A lone tryptophan stands out in the patch this antibody faces, as the only aromatic residue there. It lies in a short helical stretch, flanked by loops and strands, on a 2Fe-2S iron-sulfur cluster-binding protein from an unclassified Microbulbifer. Every structure and outcome here is computed, and none has been confirmed by experiment.

Target sequence: MEIQVKTREGESQSIEVESGSNLMQVLSEDFDVAGTCGGSASCGTCHIYLNATWTQILGEQTEDESYMLEALADMVEVRPGSRLACQITLCEEHCGLQLELAPEV

Starting antibody Fv: VH: QVQLVQSGAEVRKPGASVKVSCKASGDTFNSSIISWVRQAPGQGLEWMGSILINLDYTAYAQKFQGRVTITADESTSTAYMELSSLRSEDTAIYYCARHNVKNLGLDSWGKGTLVTVSS VL: DIQMTQSPSTLSASIGDRVTITCRASEGIHFFLAWYQQKPGKAPKLLIYKASNLDSGAPSRFSGSGSGTDFTLTISSLQPDDFATYYCQQPIFEPYTFGGGTKLEIK

Backbone model:
């Protein structure tokens, strides 16, 4: 399945991903996403922005994710569509996903 | 099942603003995306913008950025679209419609609100 | 922006005819295509979602096909109620663009 990633430089790239993949791991392979916390929602290096449609499709933030995003708000813009990629498992319903990488913290 | 009831026709002069309402009946308003779509006389459909209601998260077509404001009031189950700096080209029927997250279609439409801009 | 090009813009047909209408996207939209029917003075009505899925309110004579950039709406046996304007729309990449419409008229 295909997803679109807008880089921190504003350039959009499409990548092929497998259903069941962890989004942070996918991003760390092809983009500058460090994944420092190893997927535990404790560092914010996998912060991404979603538009309104994809925010609704991907559903609610996890409790740990919400806590981390609140902590990040002092250092980086946190939007209604902010997510931590480590908290997202891709499935076939996510074909055509559009995301933007948030600034590094 | 969602029904969308829109406010009545409006007449405005160039340079004015208009605010159209879209009241939803049904139990899923807060979790909905409401889109605004306009149609000028004899023309096609044009998406203007949307709001994800529970997050107050708006998106606008670039053409309307700076002139359109989309809002919602959860307590009255009503979405609003306000268009400012009106021109004669803004004469159109303005529809609200619900964006269904599962099928991604606009599966419920209001009847439309005619806005006429004339001097 | 993704441009949605419908053809033909006007189509004349007789009751009982098999009718096809096409829609082309300027970029790949996978299967994310909706078809709407609009009668004069009425709001659009969803017919087909995700390229090929019939909406519960649509007659079974309507069908959709295609993926990527090329899509088709088919009416298997045209009825009097089907004389209307038809629009395609991609609802996934902002701005959510519509095709220019196909007006289906009595021959």
């Amino acid at each position: 399945m295909e997803i679109q990633v807008k880089t921190r430089e504003g350039e959009s790239q499409s990548i092929e991903v497998e259903s069941g993949s962890n989004l942070m791991q996918v991003l760390s392979e092809d983009f500058d996403v460090a994944g420092t916390c190893g997927g535990s929602a404790s560092c914010g290096t996998c912060h991404i922005y979603l538009n309104a449609t994809w925010t609704q499709i991907l559903g609610e933030q996890t409790e740990d994710e919400s806590y981390m995003l609140e902590a990040l708000a002092d250092m980086v813009e946190v939007r209604p569509g902010s997510r931590l990629a480590c908290q997202i498992t891709l499935c076939e319903e996510h074909c055509g996903l559009q995301l933007e990488l948030a600034p590094e913290v | 099942q969602v029904q969308l009831v829109q406010s009545g026709a409006e007449v405005r002069k160039p340079g004015a603003s208009v605010k159209v309402s879209c009241k939803a009946s049904g139990d899923t308003f807060n979790s909905s995306i409401i889109s605004w779509v306009r149609q000028a006389p004899g023309q096609g459909l044009e998406w203007m913008g949307s709001i994800l209601i529970n997050l107050d998260y708006t998106a606008y077509a670039q053409k309307f950025q700076g002139r359109v404001t989309i809002t919602a009031d959860e307590s009255t189950s009503t979405a609003y679209m306000e268009l400012s700096s009106l021109r004669s080209e803004d004469t159109a029927i303005y529809y609200c419609a619900r964006h269904n997250v599962k099928n991604l279609g606009l599966d419920s439409w209001g009847k439309g609100t005619l806005v006429t801009v004339s001097s | 922006d993704i441009q949605m090009t419908q053809s033909p813009s006007t189509l004349s047909a007789s009751i009982g005819d098999r009718v096809t209408i096409t829609c082309r996207a300027s970029e790949g939209i996978h299967f994310f295509l909706a078809w709407y029917q609009q009668k004069p003075g009425k709001a659009p009505k969803l017919l087909i979602y995700k390229a090929s899925n019939l909406d519960s309110g649509a007659p079974s004579r309507f069908s959709g096909s295609g993926s990527g950039t090329d899509f088709t709406l088919t009416i298997s046996s045209l009825q009097p109620d089907d004389f209307a304007t038809y629009y395609c729309q991609q609802p996934i990449f902002e701005p959510y663009t519509f095709g220019g419409g196909t007006k289906l008229e009595i021959k």

The prefixes H: and L: mark the antibody's heavy and light chains, and residues without a prefix belong to the target. Numbering is sequential along each chain.

The tryptophan is Trp54, and its helix runs from Ala52 to Ile57. At the start, the heavy chain meets this helix and the loops at Leu50 and Pro80. The light chain touches Thr53 and Trp54, along with Glu2, Cys95 and Gln98. Each candidate is made from the best design so far, called the working design, and compared with it.

## Candidate 1: CDR-H3 and CDR-L1

What happens with H:Val101→Thr and L:His30→Leu?

Result: Predicted binding is improved, and both mutations enter the working design. Threonine is branched like valine and keeps the packing against Gln56 and Ile57, while adding a hydroxyl beside the polar glutamine. The histidine lay against Glu2 and Cys95, whereas the leucine only grazes Glu2 and Gly96. L:Phe32 gains contact with Gly96, and H:Tyr57 stops packing against Leu50. Neither mutation can be credited alone.

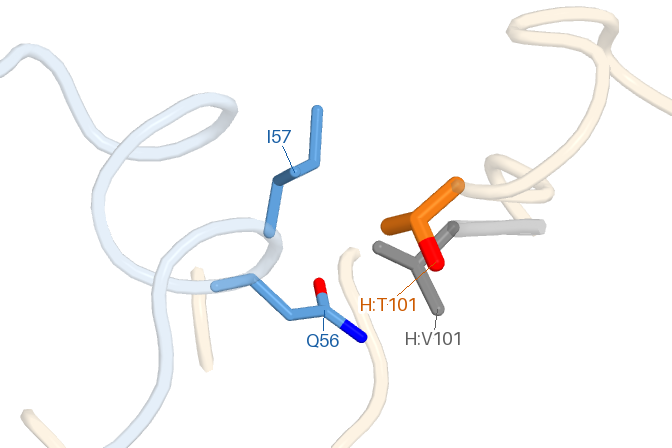
H:Val101→Thr beside Gln56 and Ile57, with the old side chain in gray, the new one in orange and target residues in blue. Dashes in these pictures mark polar contacts in a single prediction; some don't hold up in repeat predictions, and the text doesn't count them.

## Candidate 2: CDR-H2 and CDR-L3

How does the design respond to H:Leu52→Gln and L:Glu94→Asp?

Result: Predicted binding is far weaker, so the pair is dropped. The leucine rested on Ala52, Thr55 and Gln56, while the glutamate merely brushed Asn51. The model cannot place this candidate reliably, leaving no new contacts to read. Losing a nonpolar surface against the helix is a plausible cause, though the shorter acid may contribute.

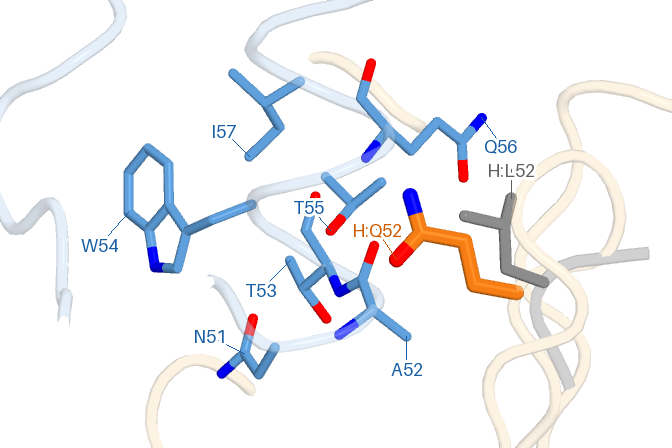
H:Leu52→Gln laid onto the working design's pose, with target residues Asn51 through Ile57.

## Candidate 3: CDR-H3 and CDR-L1

What follows from H:Thr101→Gln together with L:Phe32→Val?

Result: This candidate is much less likely to bind, by the model, and is set aside. The longer glutamine keeps Gln56 but loses Ile57. Valine, probably too short to replace the ring that covered Gly96, makes no lasting contact. New contacts elsewhere, including a backbone hydrogen bond from L:Ile92 to Asn51, do not compensate.

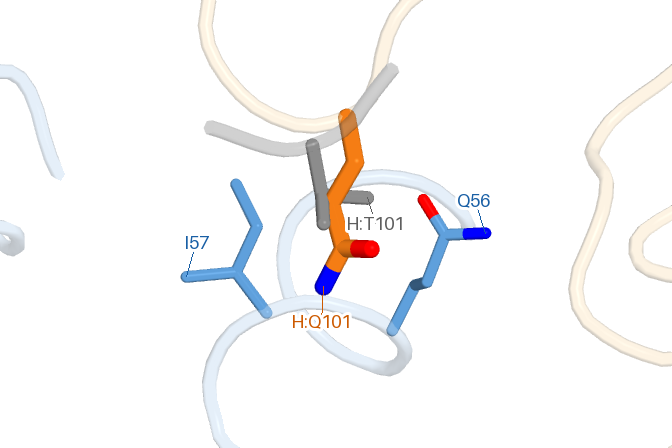
H:Thr101→Gln with Gln56 and Ile57.

## Candidate 4: CDR-H2 and CDR-L3

How do H:Tyr57→Trp and L:Tyr96→Gly fare?

Result: Predicted binding is reduced, and both tyrosines stay. Tryptophan covers the same Asn51, Ala52, Thr55, Pro80 and Gly81, but lacks the tyrosine's hydrogen bond to the Leu50 backbone. Glycine has no side chain to bond with Thr53, and the backbone bond from L:Ile92 to Gln98 also disappears. Preserving the broad aromatic contact is evidently not enough to carry this pair.

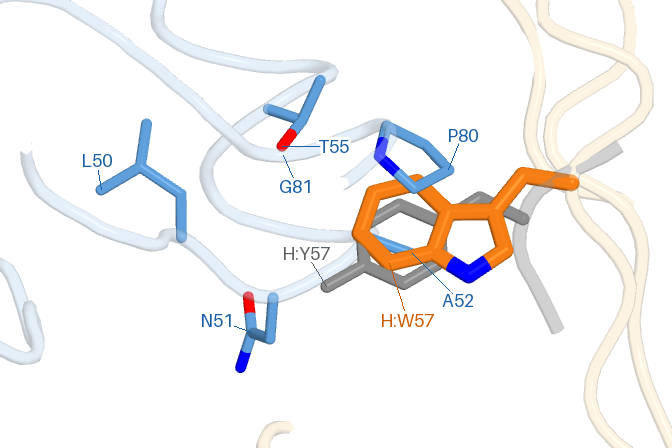
H:Tyr57→Trp with Leu50, Asn51, Ala52, Thr55, Pro80 and Gly81.

## Candidate 5: CDR-L1

What does L:Phe32→His do on its own?

Result: The model predicts much weaker binding, so phenylalanine remains. Histidine trades packing on Gly96 for a hydrogen bond to the Cys95 backbone. A few contacts appear elsewhere, but H:Leu52 loses Gln56 and L:Ile92 loses its bond to Gln98. Glycine leaves its backbone exposed, and a broad nonpolar ring probably suits that surface better than a smaller polar one.

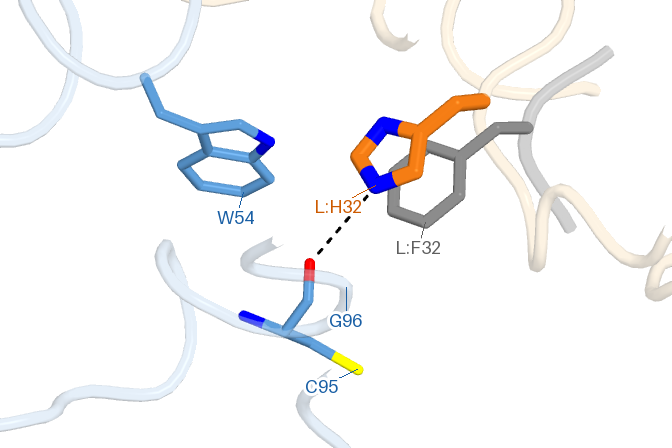
L:Phe32→His with Trp54, Cys95 and Gly96.

## Candidate 6: CDR-L3

What comes of pairing L:Ile92→Arg with L:Tyr96→Met?

Result: Predicted binding is sharply reduced, and neither mutation is kept. Isoleucine packed against Trp54 and bonded to Gln98 through its backbone. The long, charged arginine skims Glu2, Gln4, Asn51, Gly96 and Gln98 without settling on any. Methionine has no hydroxyl and only grazes Thr53, where the tyrosine made a hydrogen bond. Exchanging defined contacts for loose ones may explain the loss.

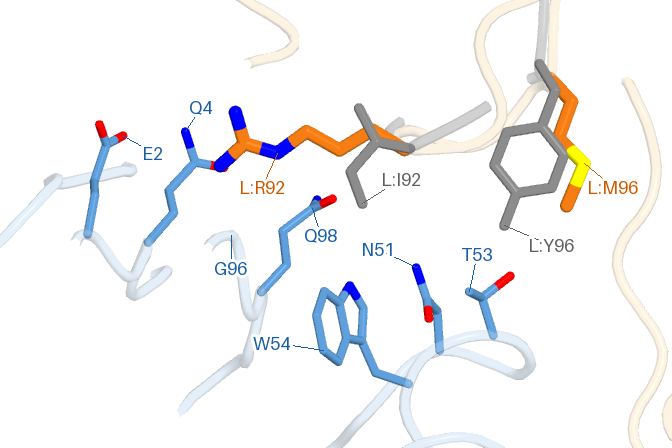
L:Ile92→Arg and L:Tyr96→Met with Glu2, Gln4, Asn51, Thr53, Trp54, Gly96 and Gln98.

## Candidate 7: CDR-H3

What is the effect of H:His99→Leu?

Result: Predicted binding is stronger, and the leucine joins the working design. Both the old and new side chains make only glancing contact with Thr53, and L:Tyr96 actually loses its hydrogen bond to that residue. The contacts do not explain the gain. They do suggest that this particular bond is dispensable.

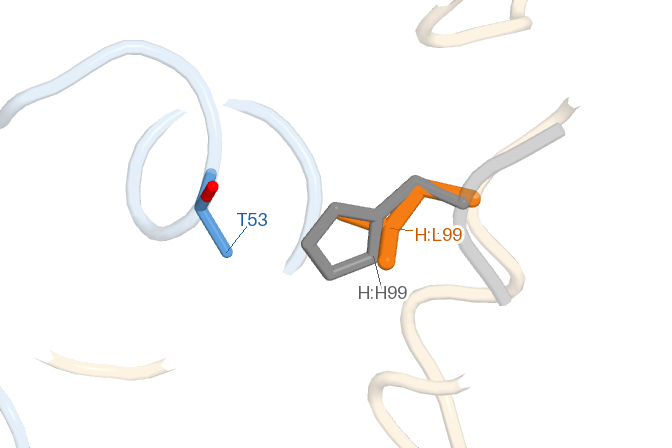
H:His99→Leu beside Thr53.

## Candidate 8: CDR-H1 and CDR-L3

Where do H:Ser31→Thr and L:Ile92→Asn take the design?

Result: The candidate is less likely to bind, by the model, and is not carried forward. Serine bonded to Gln56 through its backbone, but threonine hardly reaches it, and H:Ile33 moves from Gln56 to Thr53. Asparagine keeps the backbone bond to Gln98 and adds hydrogen bonds to Trp54 and the Gly96 backbone. However, it gives up isoleucine's packing on Trp54 and Gln98. Polar groups must shed water to pair up, so extra hydrogen bonds need not be a net gain.

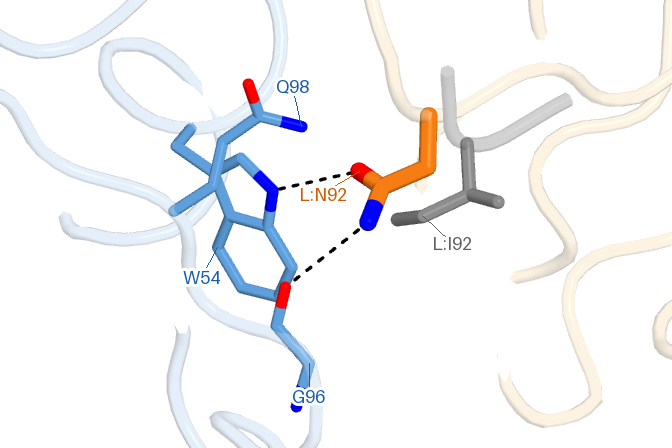
L:Ile92→Asn with Trp54, Gly96 and Gln98.

## Candidate 9: CDR-H2

How does H:Leu52→His fare alone?

Result: Binding is predicted to be far weaker, and leucine stays. Instead of packing on Thr55 and Gln56, histidine touches Ala52 and hydrogen-bonds to Gln56. The antibody shifts, bringing H:Asn54 to Gln56 and H:Leu55 to Thr55, while H:Tyr57 loses Asn51, Pro80 and its bond to Leu50. Leucine's nonpolar shape seems to seat this loop in a way the polar ring cannot.

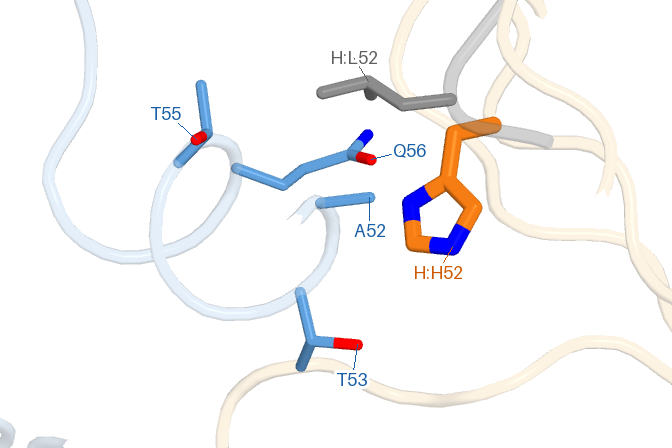
H:Leu52→His with Ala52, Thr53, Thr55 and Gln56.

## Candidate 10: CDR-H1

What about H:Ser31→Thr by itself?

Result: Predicted binding is essentially unchanged, and the working design keeps serine. The bond to Gln56 survives, as it can when the backbone supplies it, although H:Ile33 stops packing there. This points to L:Ile92→Asn, alone or in combination with the threonine, as the source of the loss in candidate 8.

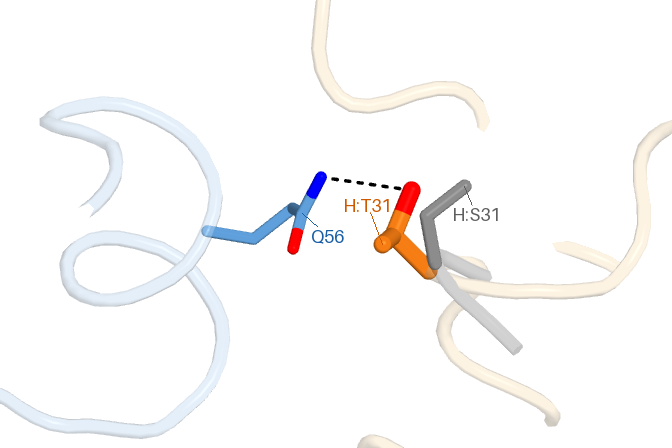
H:Ser31→Thr beside Gln56.

## Candidate 11: CDR-L1 and CDR-L3

What do L:Phe32→Val and L:Tyr96→Trp do together?

Result: Predicted binding drops steeply, so both are discarded. Valine again fails to replace the ring's contact with Gly96. The tyrosine only brushed Asn51 and Thr53, and the bulkier tryptophan just brushes Thr53. L:Ile92 loses both its Trp54 packing and its bond to Gln98. Either mutation could be responsible, but every candidate lacking L:Phe32 has fared much worse.

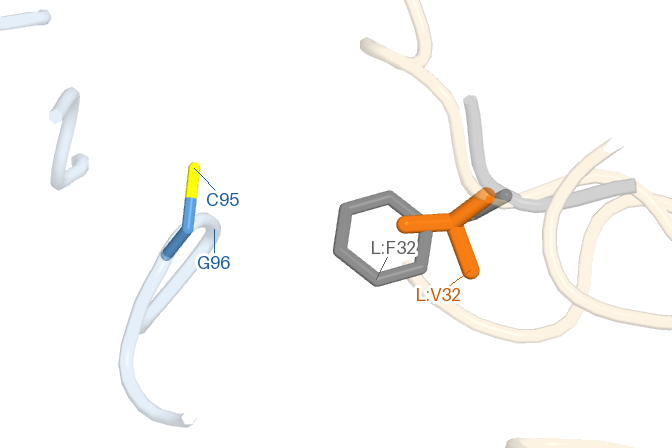
L:Phe32→Val with Cys95 and Gly96.

## Candidate 12: CDR-H2

What is the outcome of H:Leu52→Asp with H:Tyr57→Ala?

Result: By the model, this candidate is far less likely to bind, and the working design stands. No dependable pose emerges. Aspartate puts a charge where leucine lay against Thr55 and Gln56, and alanine removes the ring that reached from the helix to both neighboring loops. Either change could plausibly unseat CDR-H2.

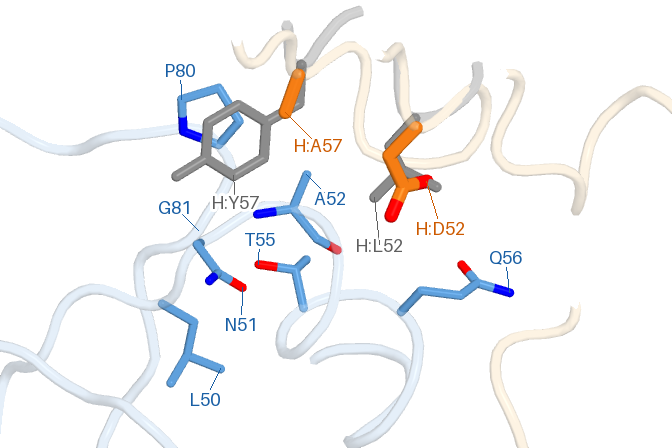
H:Tyr57→Ala and H:Leu52→Asp laid onto the working design's pose, with Leu50, Asn51, Ala52, Thr55, Gln56, Pro80 and Gly81.

## Candidate 13: CDR-H1 and CDR-H2

How does the antibody respond to H:Ser31→Pro and H:Tyr57→Arg?

Result: Predicted binding is greatly reduced, and neither mutation is adopted. The model again finds no trustworthy placement. Proline restricts the backbone that bonded to Gln56, and arginine replaces a rigid ring with a flexible, charged chain on an uncharged patch. Their effects cannot be separated.

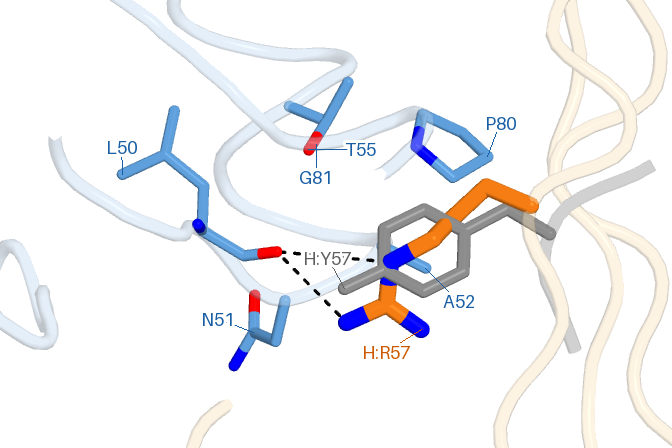
H:Tyr57→Arg with Leu50, Asn51, Ala52, Thr55, Pro80 and Gly81.

## Candidate 14: CDR-H2

What happens when H:Leu52→Tyr accompanies H:Tyr57→Phe?

Result: The prediction is for much weaker binding, so the pair is left behind. The new tyrosine packs on Ala52 and Thr53 and hydrogen-bonds to Thr53, leaving leucine's place on Thr55 and Gln56. Phenylalanine, without a hydroxyl, loses the Leu50 bond and touches only Ala52. H:Thr101 also loses Gln56, and L:Ile92 its bond to Gln98. Added bulk, the missing hydroxyl or both may disturb the fit.

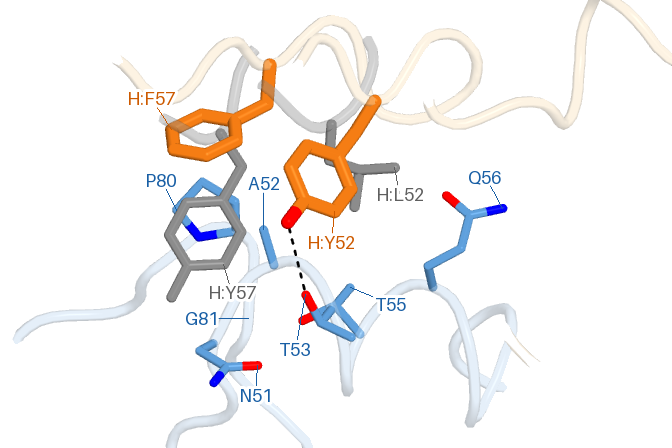
H:Tyr57→Phe and H:Leu52→Tyr with Asn51, Ala52, Thr53, Thr55, Gln56, Pro80 and Gly81.

## Candidate 15: CDR-H2 and CDR-L3

What comes of H:Tyr57→Leu and L:Phe93→Leu?

Result: Predicted binding is weaker, and the working design is retained. L:Leu93 packs on Gln98 as phenylalanine did. H:Leu57 keeps Ala52 and Pro80 but loses Asn51, Thr55, Gly81 and the Leu50 bond. That smaller footprint is the likelier cause, though neither mutation is tested alone.

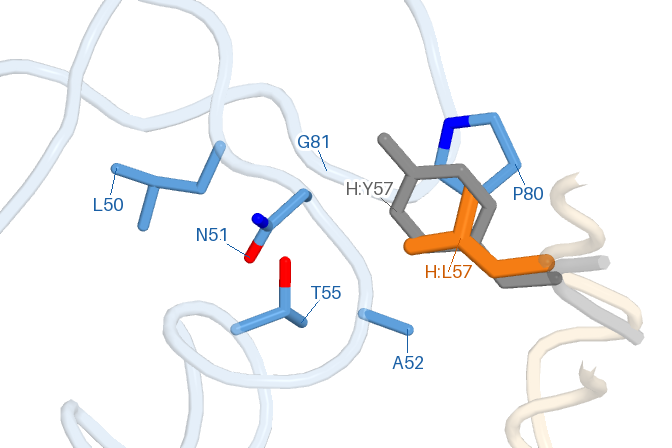
H:Tyr57→Leu with Leu50, Asn51, Ala52, Thr55, Pro80 and Gly81.

## The final design

The best design overall is candidate 7, carrying H:Val101→Thr, L:His30→Leu and H:His99→Leu. Its predicted binding is far stronger than that of the starting antibody, and the model is confident in the interface.

Final sequence: VH: QVQLVQSGAEVRKPGASVKVSCKASGDTFNSSIISWVRQAPGQGLEWMGSILINLDYTAYAQKFQGRVTITADESTSTAYMELSSLRSEDTAIYYCARLNTKNLGLDSWGKGTLVTVSS VL: DIQMTQSPSTLSASIGDRVTITCRASEGILFFLAWYQQKPGKAPKLLIYKASNLDSGAPSRFSGSGSGTDFTLTISSLQPDDFATYYCQQPIFEPYTFGGGTKLEIK

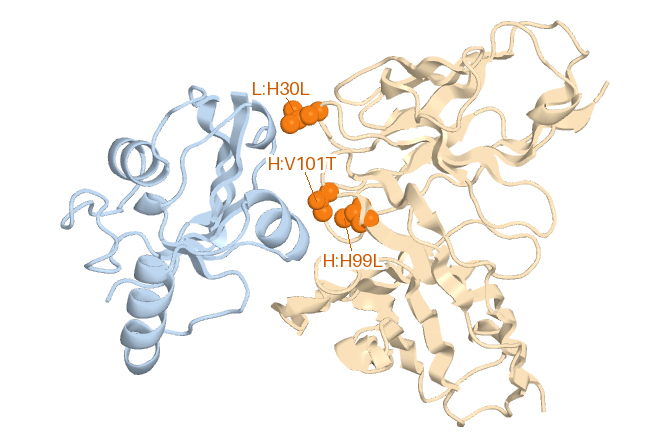
The whole final complex, with the target in pale blue, the antibody in pale orange and side chains that differ from the start as orange spheres.

## What this target wants

On the heavy chain, the predictions favor nonpolar H:Leu52 against Thr55 and Gln56, and H:Tyr57 with both its broad ring and its hydrogen bond to the Leu50 backbone. Tyrosine's importance is inferred, since it is only ever replaced alongside another mutation. A small branched residue suits H:101 beside Gln56 and Ile57. H:31 accepts serine or threonine, bonding to Gln56 through the backbone, while H:Ile33 packs nearby.

On the light chain, they favor a nonpolar ring at L:32 over Gly96 and a hydrophobic side chain at L:92 against Trp54, with its backbone bonded to Gln98. L:Phe31 on Cys95 and L:Phe93 on Gln98 complete this side. At the margins, leucine is preferred to histidine at H:99 and is part of the favorable pair at L:30.

The predictions argue against polar or charged replacements at H:52, L:32 and L:92, and against shrinking L:Phe32 or H:Tyr57. Above all, they discourage giving up close packing to gain a hydrogen bond.